Researcher: The site on this BC1872 family protein from Bacillaceae combines nonpolar side chains, a strand with backbone groups available for hydrogen bonding, and nearby charges. How does a small binder satisfy all three?

Target: MENCWSKMTVEEKNLVIARDVLRFKCFETIEGLNWYRKHYDLGQWRYFTRLSDAIDLSERMLKGSSIDFQVLISKDKYEITIITAKDKTPLFKTEGSTLPEVICLAALYLNDIAIEYCSLPIK

Starting 93-residue minibinder: RASRRDDVEALRRVSRARGTSLRITAPLDVAAELFRELPDLDPADVIVLPAPRESNRRFAEEFLSPANLERYRRAEAAGDGEEGALPLPSPRQ

Modeller: Every structure and binding change here is a computational prediction, not an observation. Initially, the binder's first helix lies against target Leu51, Ile55 and Leu99, a loop pairs with the backbone of target Val71 and Ile73, and the second helix meets target Ser74 and Lys75. Each trial compares a mutated binder with the reference, the best design so far.

Researcher: Does glutamate in place of Leu22 outperform the starting design?

Modeller: No, it is predicted to underperform badly. Leucine in this loop rests against target Phe69, while the variant has no reliable placement. A negative charge may be unwelcome beside that ring.

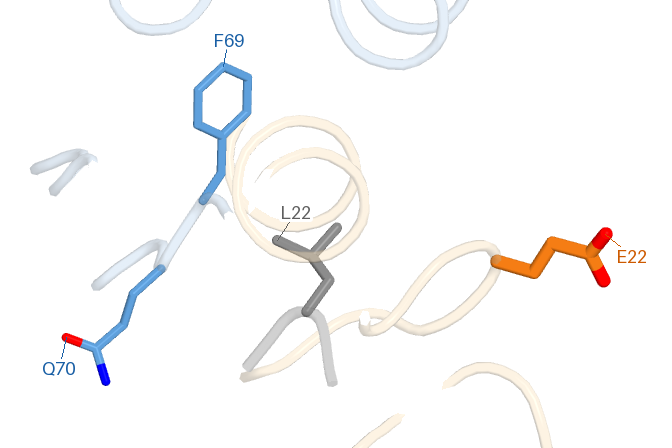
Glutamate (orange) in place of Leu22 (gray), overlaid on the earlier pose, with target Phe69 and Gln70 (blue). Only one of the repeated predictions is pictured each time, with dashes for its possible hydrogen bonds; the text counts only contacts that most of the models share.

Researcher: Is methionine in place of Arg23 a downgrade?

Modeller: No, a predicted upgrade, and it becomes the reference. Arginine touches target Gln70 but sits near the like charge of target Lys88. Methionine keeps the backbone hydrogen bond to target Val71 and meets target Phe69, while binder Asp29 gains contact with target Lys75. A neutral, nonpolar chain probably suits these surroundings better.

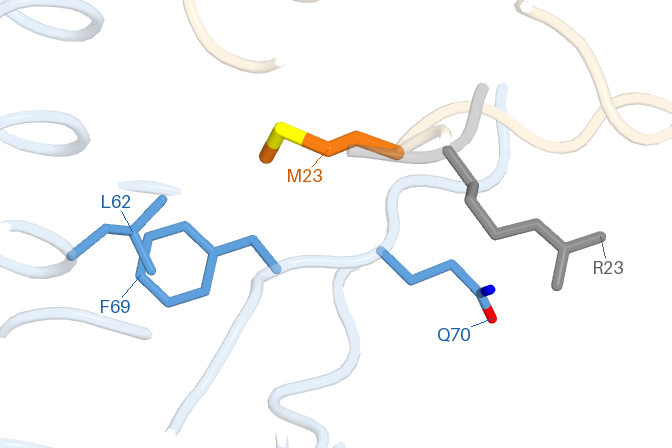
Methionine in place of Arg23, with target Leu62, Phe69 and Gln70.

Researcher: Which way does binding move with serine in place of Thr20?

Modeller: Downward, by prediction. The loop threonine only grazes target Asp68, and serine hydrogen-bonds to it, but binder Asp29 stops packing against target Lys75. An added hydrogen bond need not improve the whole interface.

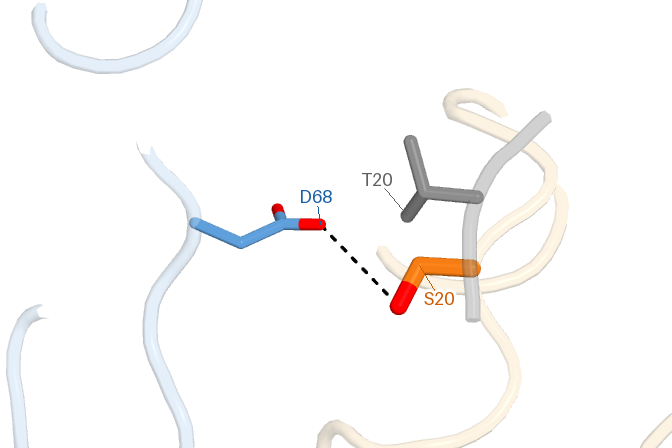
Serine in place of Thr20, with target Asp68.

Researcher: Does leucine in place of Val30 beat the reference?

Modeller: No, it is predicted to fall far behind. Valine, on the second helix, nestles against target Ile73, Ser74 and Lys75. With leucine the binding arrangement becomes uncertain, perhaps because the longer chain does not fit.

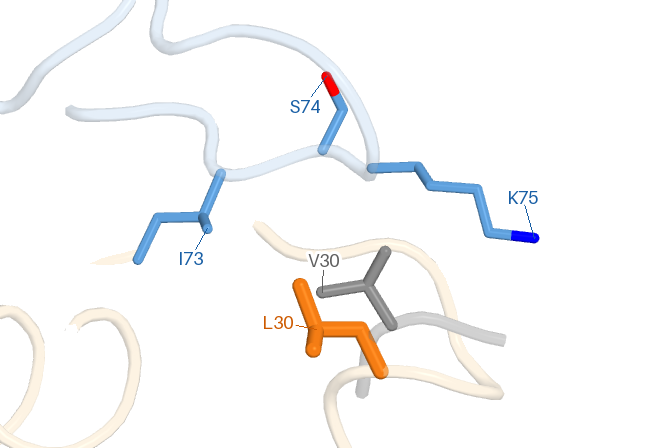
Leucine in place of Val30, with target Ile73, Ser74 and Lys75.

Researcher: Should serine in place of Pro27 count as a downgrade?

Modeller: Yes, a predicted downgrade. The loop proline leans on target Ser74, whereas serine makes no lasting contact. Salt bridges from binder Arg13 to target Glu59 and binder Asp29 to target Lys75 also disappear, along with the latter pair's packing. Proline's rigidity may help position the neighbouring helices.

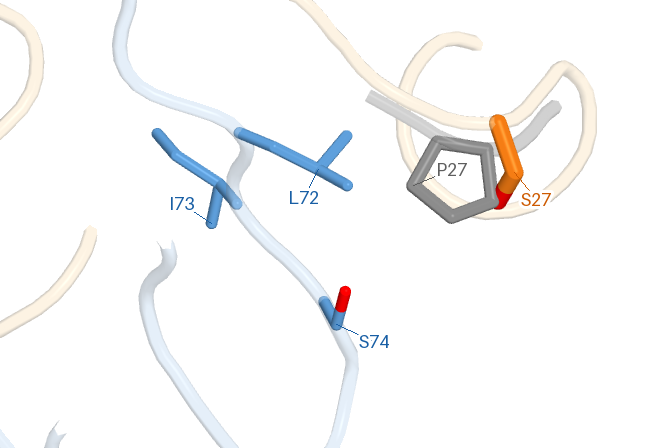
Serine in place of Pro27, with target Leu72, Ile73 and Ser74.

Researcher: In which direction does phenylalanine in place of Leu11 take binding?

Modeller: Sharply downward in the prediction. Leucine, on the first helix, sits against target Val71 and Leu99, and the variant cannot be placed with confidence. The ring is nonpolar too, but may be too bulky.

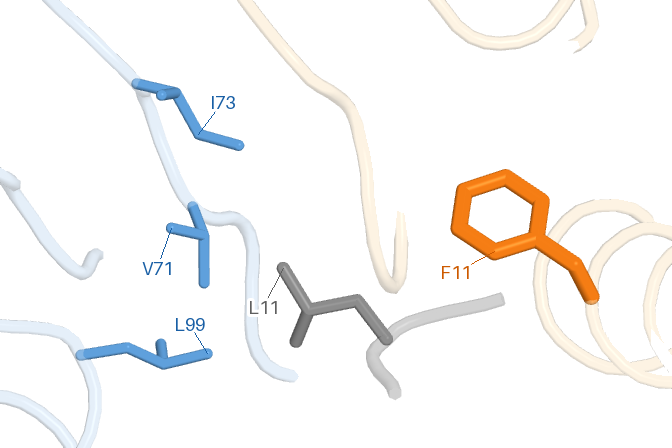
Phenylalanine in place of Leu11, overlaid on the earlier pose, with target Val71, Ile73 and Leu99.

Researcher: Does leucine in place of Asp6 outperform the reference?

Modeller: No, predicted binding is far worse, with no dependable pose. This first-helix aspartate only brushes target Leu51, so its contacts do not explain the loss.

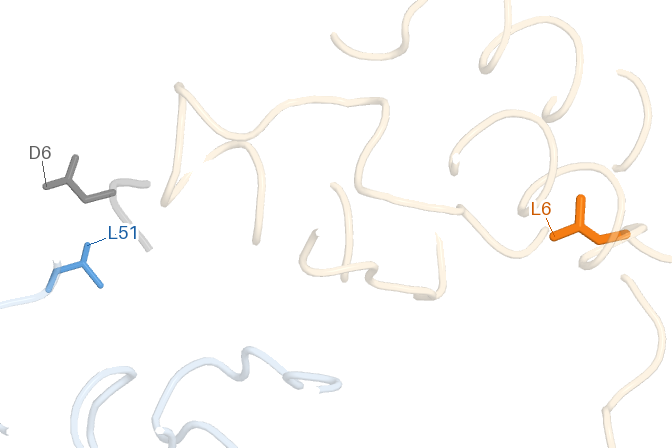
Leucine in place of Asp6, overlaid on the earlier pose, with target Leu51.

Researcher: Is it a downgrade to combine glutamate in place of Leu11, proline in place of Val30 and glutamine in place of Glu33?

Modeller: Yes, a large predicted one, leaving the pose uncertain. Binder Leu11 and Val30 both press against the target, while binder Glu33 hardly reaches target Lys75. Burying a charge or putting proline in a helix could each hurt, but this trial cannot separate the mutations.

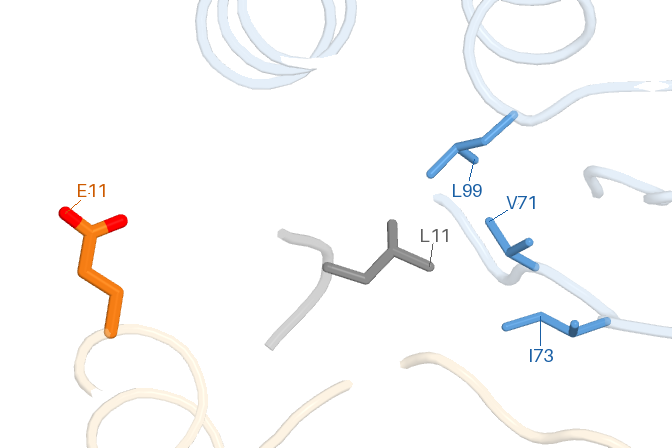
Glutamate in place of Leu11, overlaid on the earlier pose, with target Val71, Ile73 and Leu99.

Researcher: Which way does binding go with methionine in place of Ser3, phenylalanine in place of Asp6 and glutamine in place of Ser21?

Modeller: Steeply downward, as modelled, and no convincing complex emerges. Neither serine, in the first helix or the loop, holds a target contact, and the aspartate only skims target Leu51. The contacts offer no explanation.

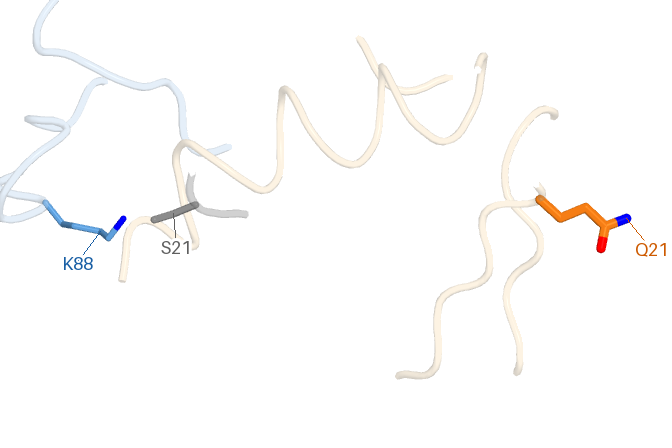
Glutamine in place of Ser21, overlaid on the earlier pose, with target Lys88.

Researcher: Does proline in place of Ile24 do better than the reference?

Modeller: No, it is expected to do far worse. Isoleucine lies against target Ile73, and the variant has no trustworthy placement. Proline may distort the stretch of loop that pairs with the target strand.

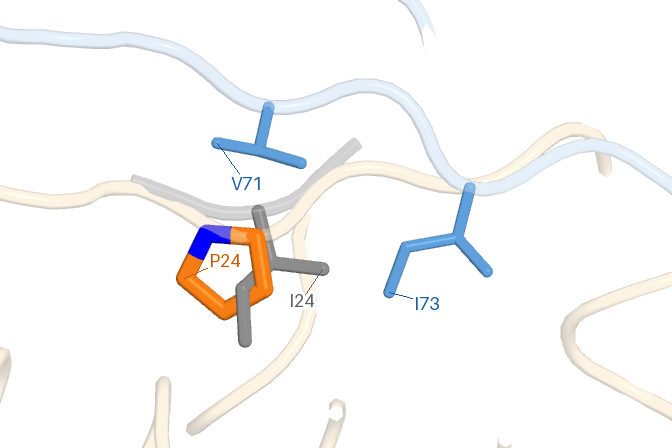
Proline in place of Ile24, with target Val71 and Ile73.

Researcher: Is proline in place of Leu22 a downgrade?

Modeller: No, a predicted upgrade, and it is carried forward. In the current reference, leucine has no steady partner, and proline just grazes target Gln70. Binder Thr20 gains a hydrogen bond to target Asp68, while binder Val14, Ile24 and Asp29 lose packing against target Ile55, Ile73 and Lys75, respectively. Proline may favor a useful loop shape, though the contacts alone do not explain the gain.

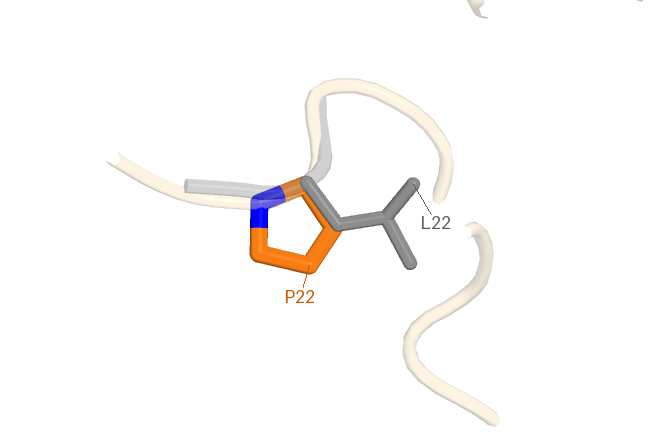
Proline in place of Leu22, with no target residue close enough to draw.

Researcher: How does binding shift with glutamine in place of Val30?

Modeller: Downward, by prediction. Valine touches target Ile73 and Ser74, whereas glutamine touches target Ser74 and Lys75. Binder Ile24 regains target Ile73, but binder Glu33 loses its salt bridge to target Lys75. As with leucine, a longer chain seems to fit less well.

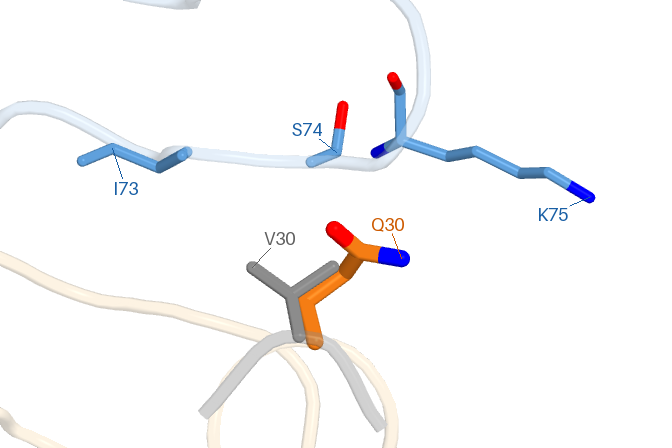
Glutamine in place of Val30, with target Ile73, Ser74 and Lys75.

Researcher: Does arginine in place of Thr25 outperform the reference?

Modeller: No, predicted performance is on par, so threonine stays. Both loop residues contact target Leu72 and form backbone hydrogen bonds with target Val71 and Ile73. Arginine also reaches target Gln70, without evident benefit.

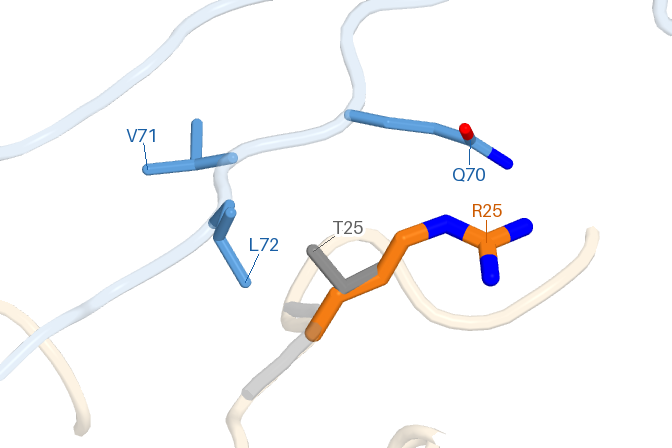
Arginine in place of Thr25, with target Gln70, Val71 and Leu72.

Researcher: Is glycine in place of Leu11 a step down?

Modeller: Yes, a large predicted one, with no reliable pose. Glycine removes the side chain that meets target Val71 and Leu99, probably leaving a gap and loosening the helix.

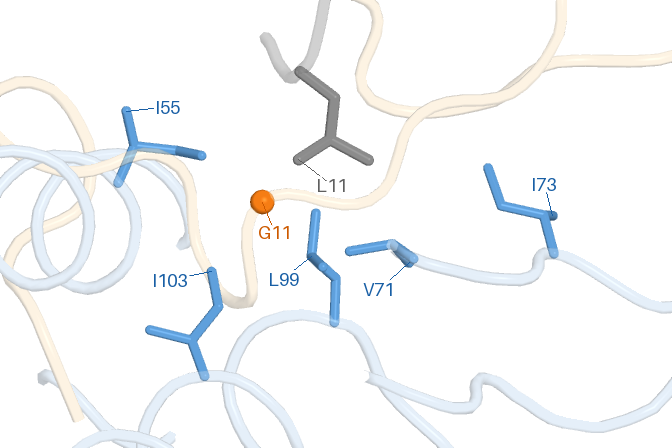
Glycine in place of Leu11, overlaid on the earlier pose, with target Ile55, Val71, Ile73, Leu99 and Ile103.

Researcher: Which way does glutamate in place of Asp7 move binding?

Modeller: Neither way in the prediction, so aspartate stays. From the first helix, both hydrogen-bond to target Tyr78 and lie against it and target Leu99. Glutamate adds contact with target Leu51. Other contacts appear, including a hydrogen bond from binder Arg4 to target Tyr78, but binder Glu33 loses its salt bridge to target Lys75.

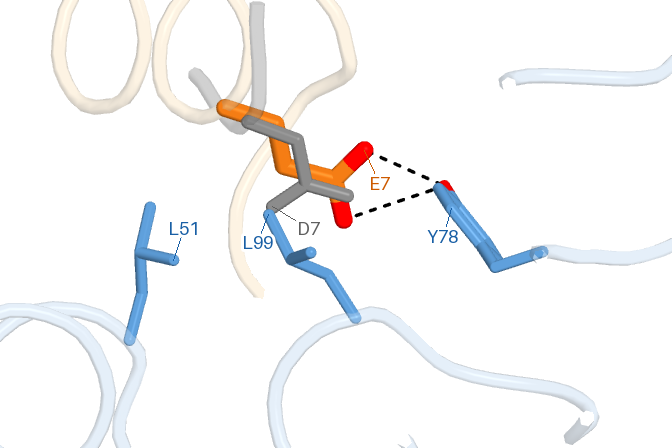
Glutamate in place of Asp7, with target Leu51, Tyr78 and Leu99.

Researcher: Does arginine in place of Met23 beat the reference?

Modeller: No, it is predicted to underperform by a wide margin. Both keep the backbone bond to target Val71, and arginine adds a salt bridge to target Asp68. However, binder Val14, Glu33 and Leu49 lose contacts with target Glu59, Lys75 and Leu72, respectively. Accommodating arginine may unsettle the wider interface.

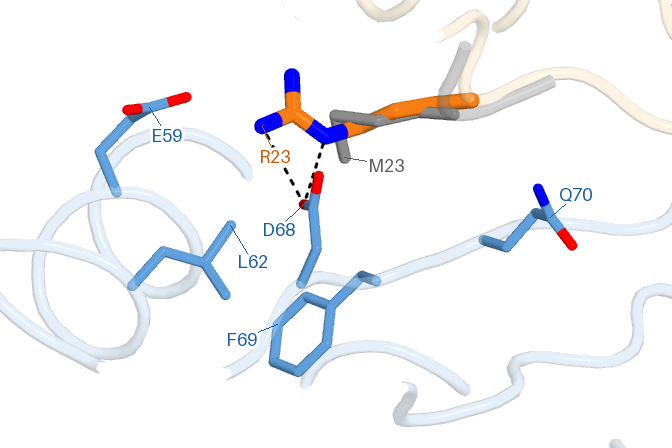
Arginine in place of Met23, with target Glu59, Leu62, Asp68, Phe69 and Gln70.

Researcher: Do valine in place of Thr25, leucine in place of Asn56 and glutamine in place of Asn68 amount to a downgrade?

Modeller: No, a predicted upgrade, and all three are kept. Valine retains threonine's backbone bonds and contact with target Leu72, and adds packing against target Gln70 and Val71. Binder positions 56 and 68, in the third and fourth helices, have no lasting target contact before or after. Valine suits strand-like backbones, but no mutation can be credited alone.

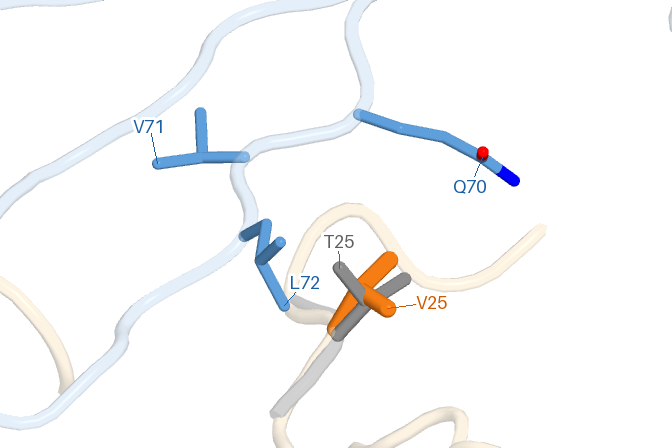
Valine in place of Thr25, with target Gln70, Val71 and Leu72.

Researcher: Where does binding go with aspartate in place of Ile24?

Modeller: Far downward, as modelled. Isoleucine now only brushes target Val71 and Ile73, yet the variant has no dependable placement. A charge beside those nonpolar residues is probably costly.

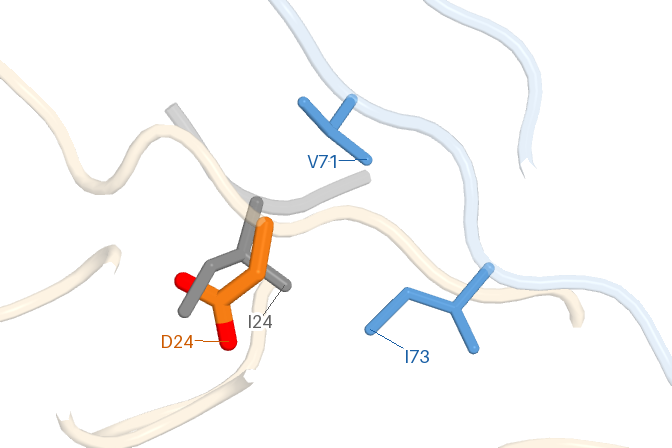
Aspartate in place of Ile24, with target Val71 and Ile73.

Researcher: Which design is best overall?

Modeller: The one carrying Pro22, Met23, Val25, Leu56 and Gln68. It has a confidently modelled interface and is predicted to bind far better than the start.

Its sequence: RASRRDDVEALRRVSRARGTSPMIVAPLDVAAELFRELPDLDPADVIVLPAPRESLRRFAEEFLSPAQLERYRRAEAAGDGEEGALPLPSPRQ

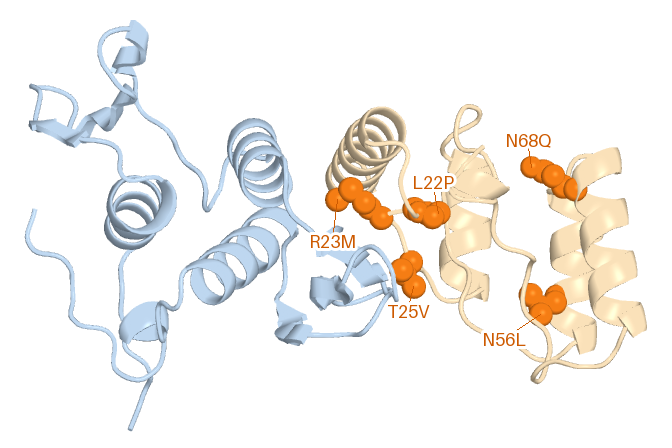
The final complex, with the target pale blue, the binder pale orange and side chains that differ from the start as orange spheres.

Researcher: What does this target want from a binder?

Modeller: The predictions favor a loop whose backbone pairs with target Val71 and Ile73 through binder positions 23 and 25. In that loop they prefer nonpolar Met23 and Ile24, rigid Pro22 and Pro27, and threonine over serine at 20. Position 25 is more tolerant, with valine in the best design.

On the binder's helices, they favor medium-sized, nonpolar Leu11 against target Val71 and Leu99, compact Val30 against target Ile73 and Ser74, and either acidic residue at 7 for target Tyr78. Salt bridges complete the modelled interface, joining binder Arg13 to target Glu59, binder Arg18 to target Asp68, and binder Asp29 and Glu33 to target Lys75.

In the binder, they disfavor negative charge at 22 or 24, arginine at 23, proline at 24, a ring or glycine at 11, longer chains at 30, and leucine in place of Asp6.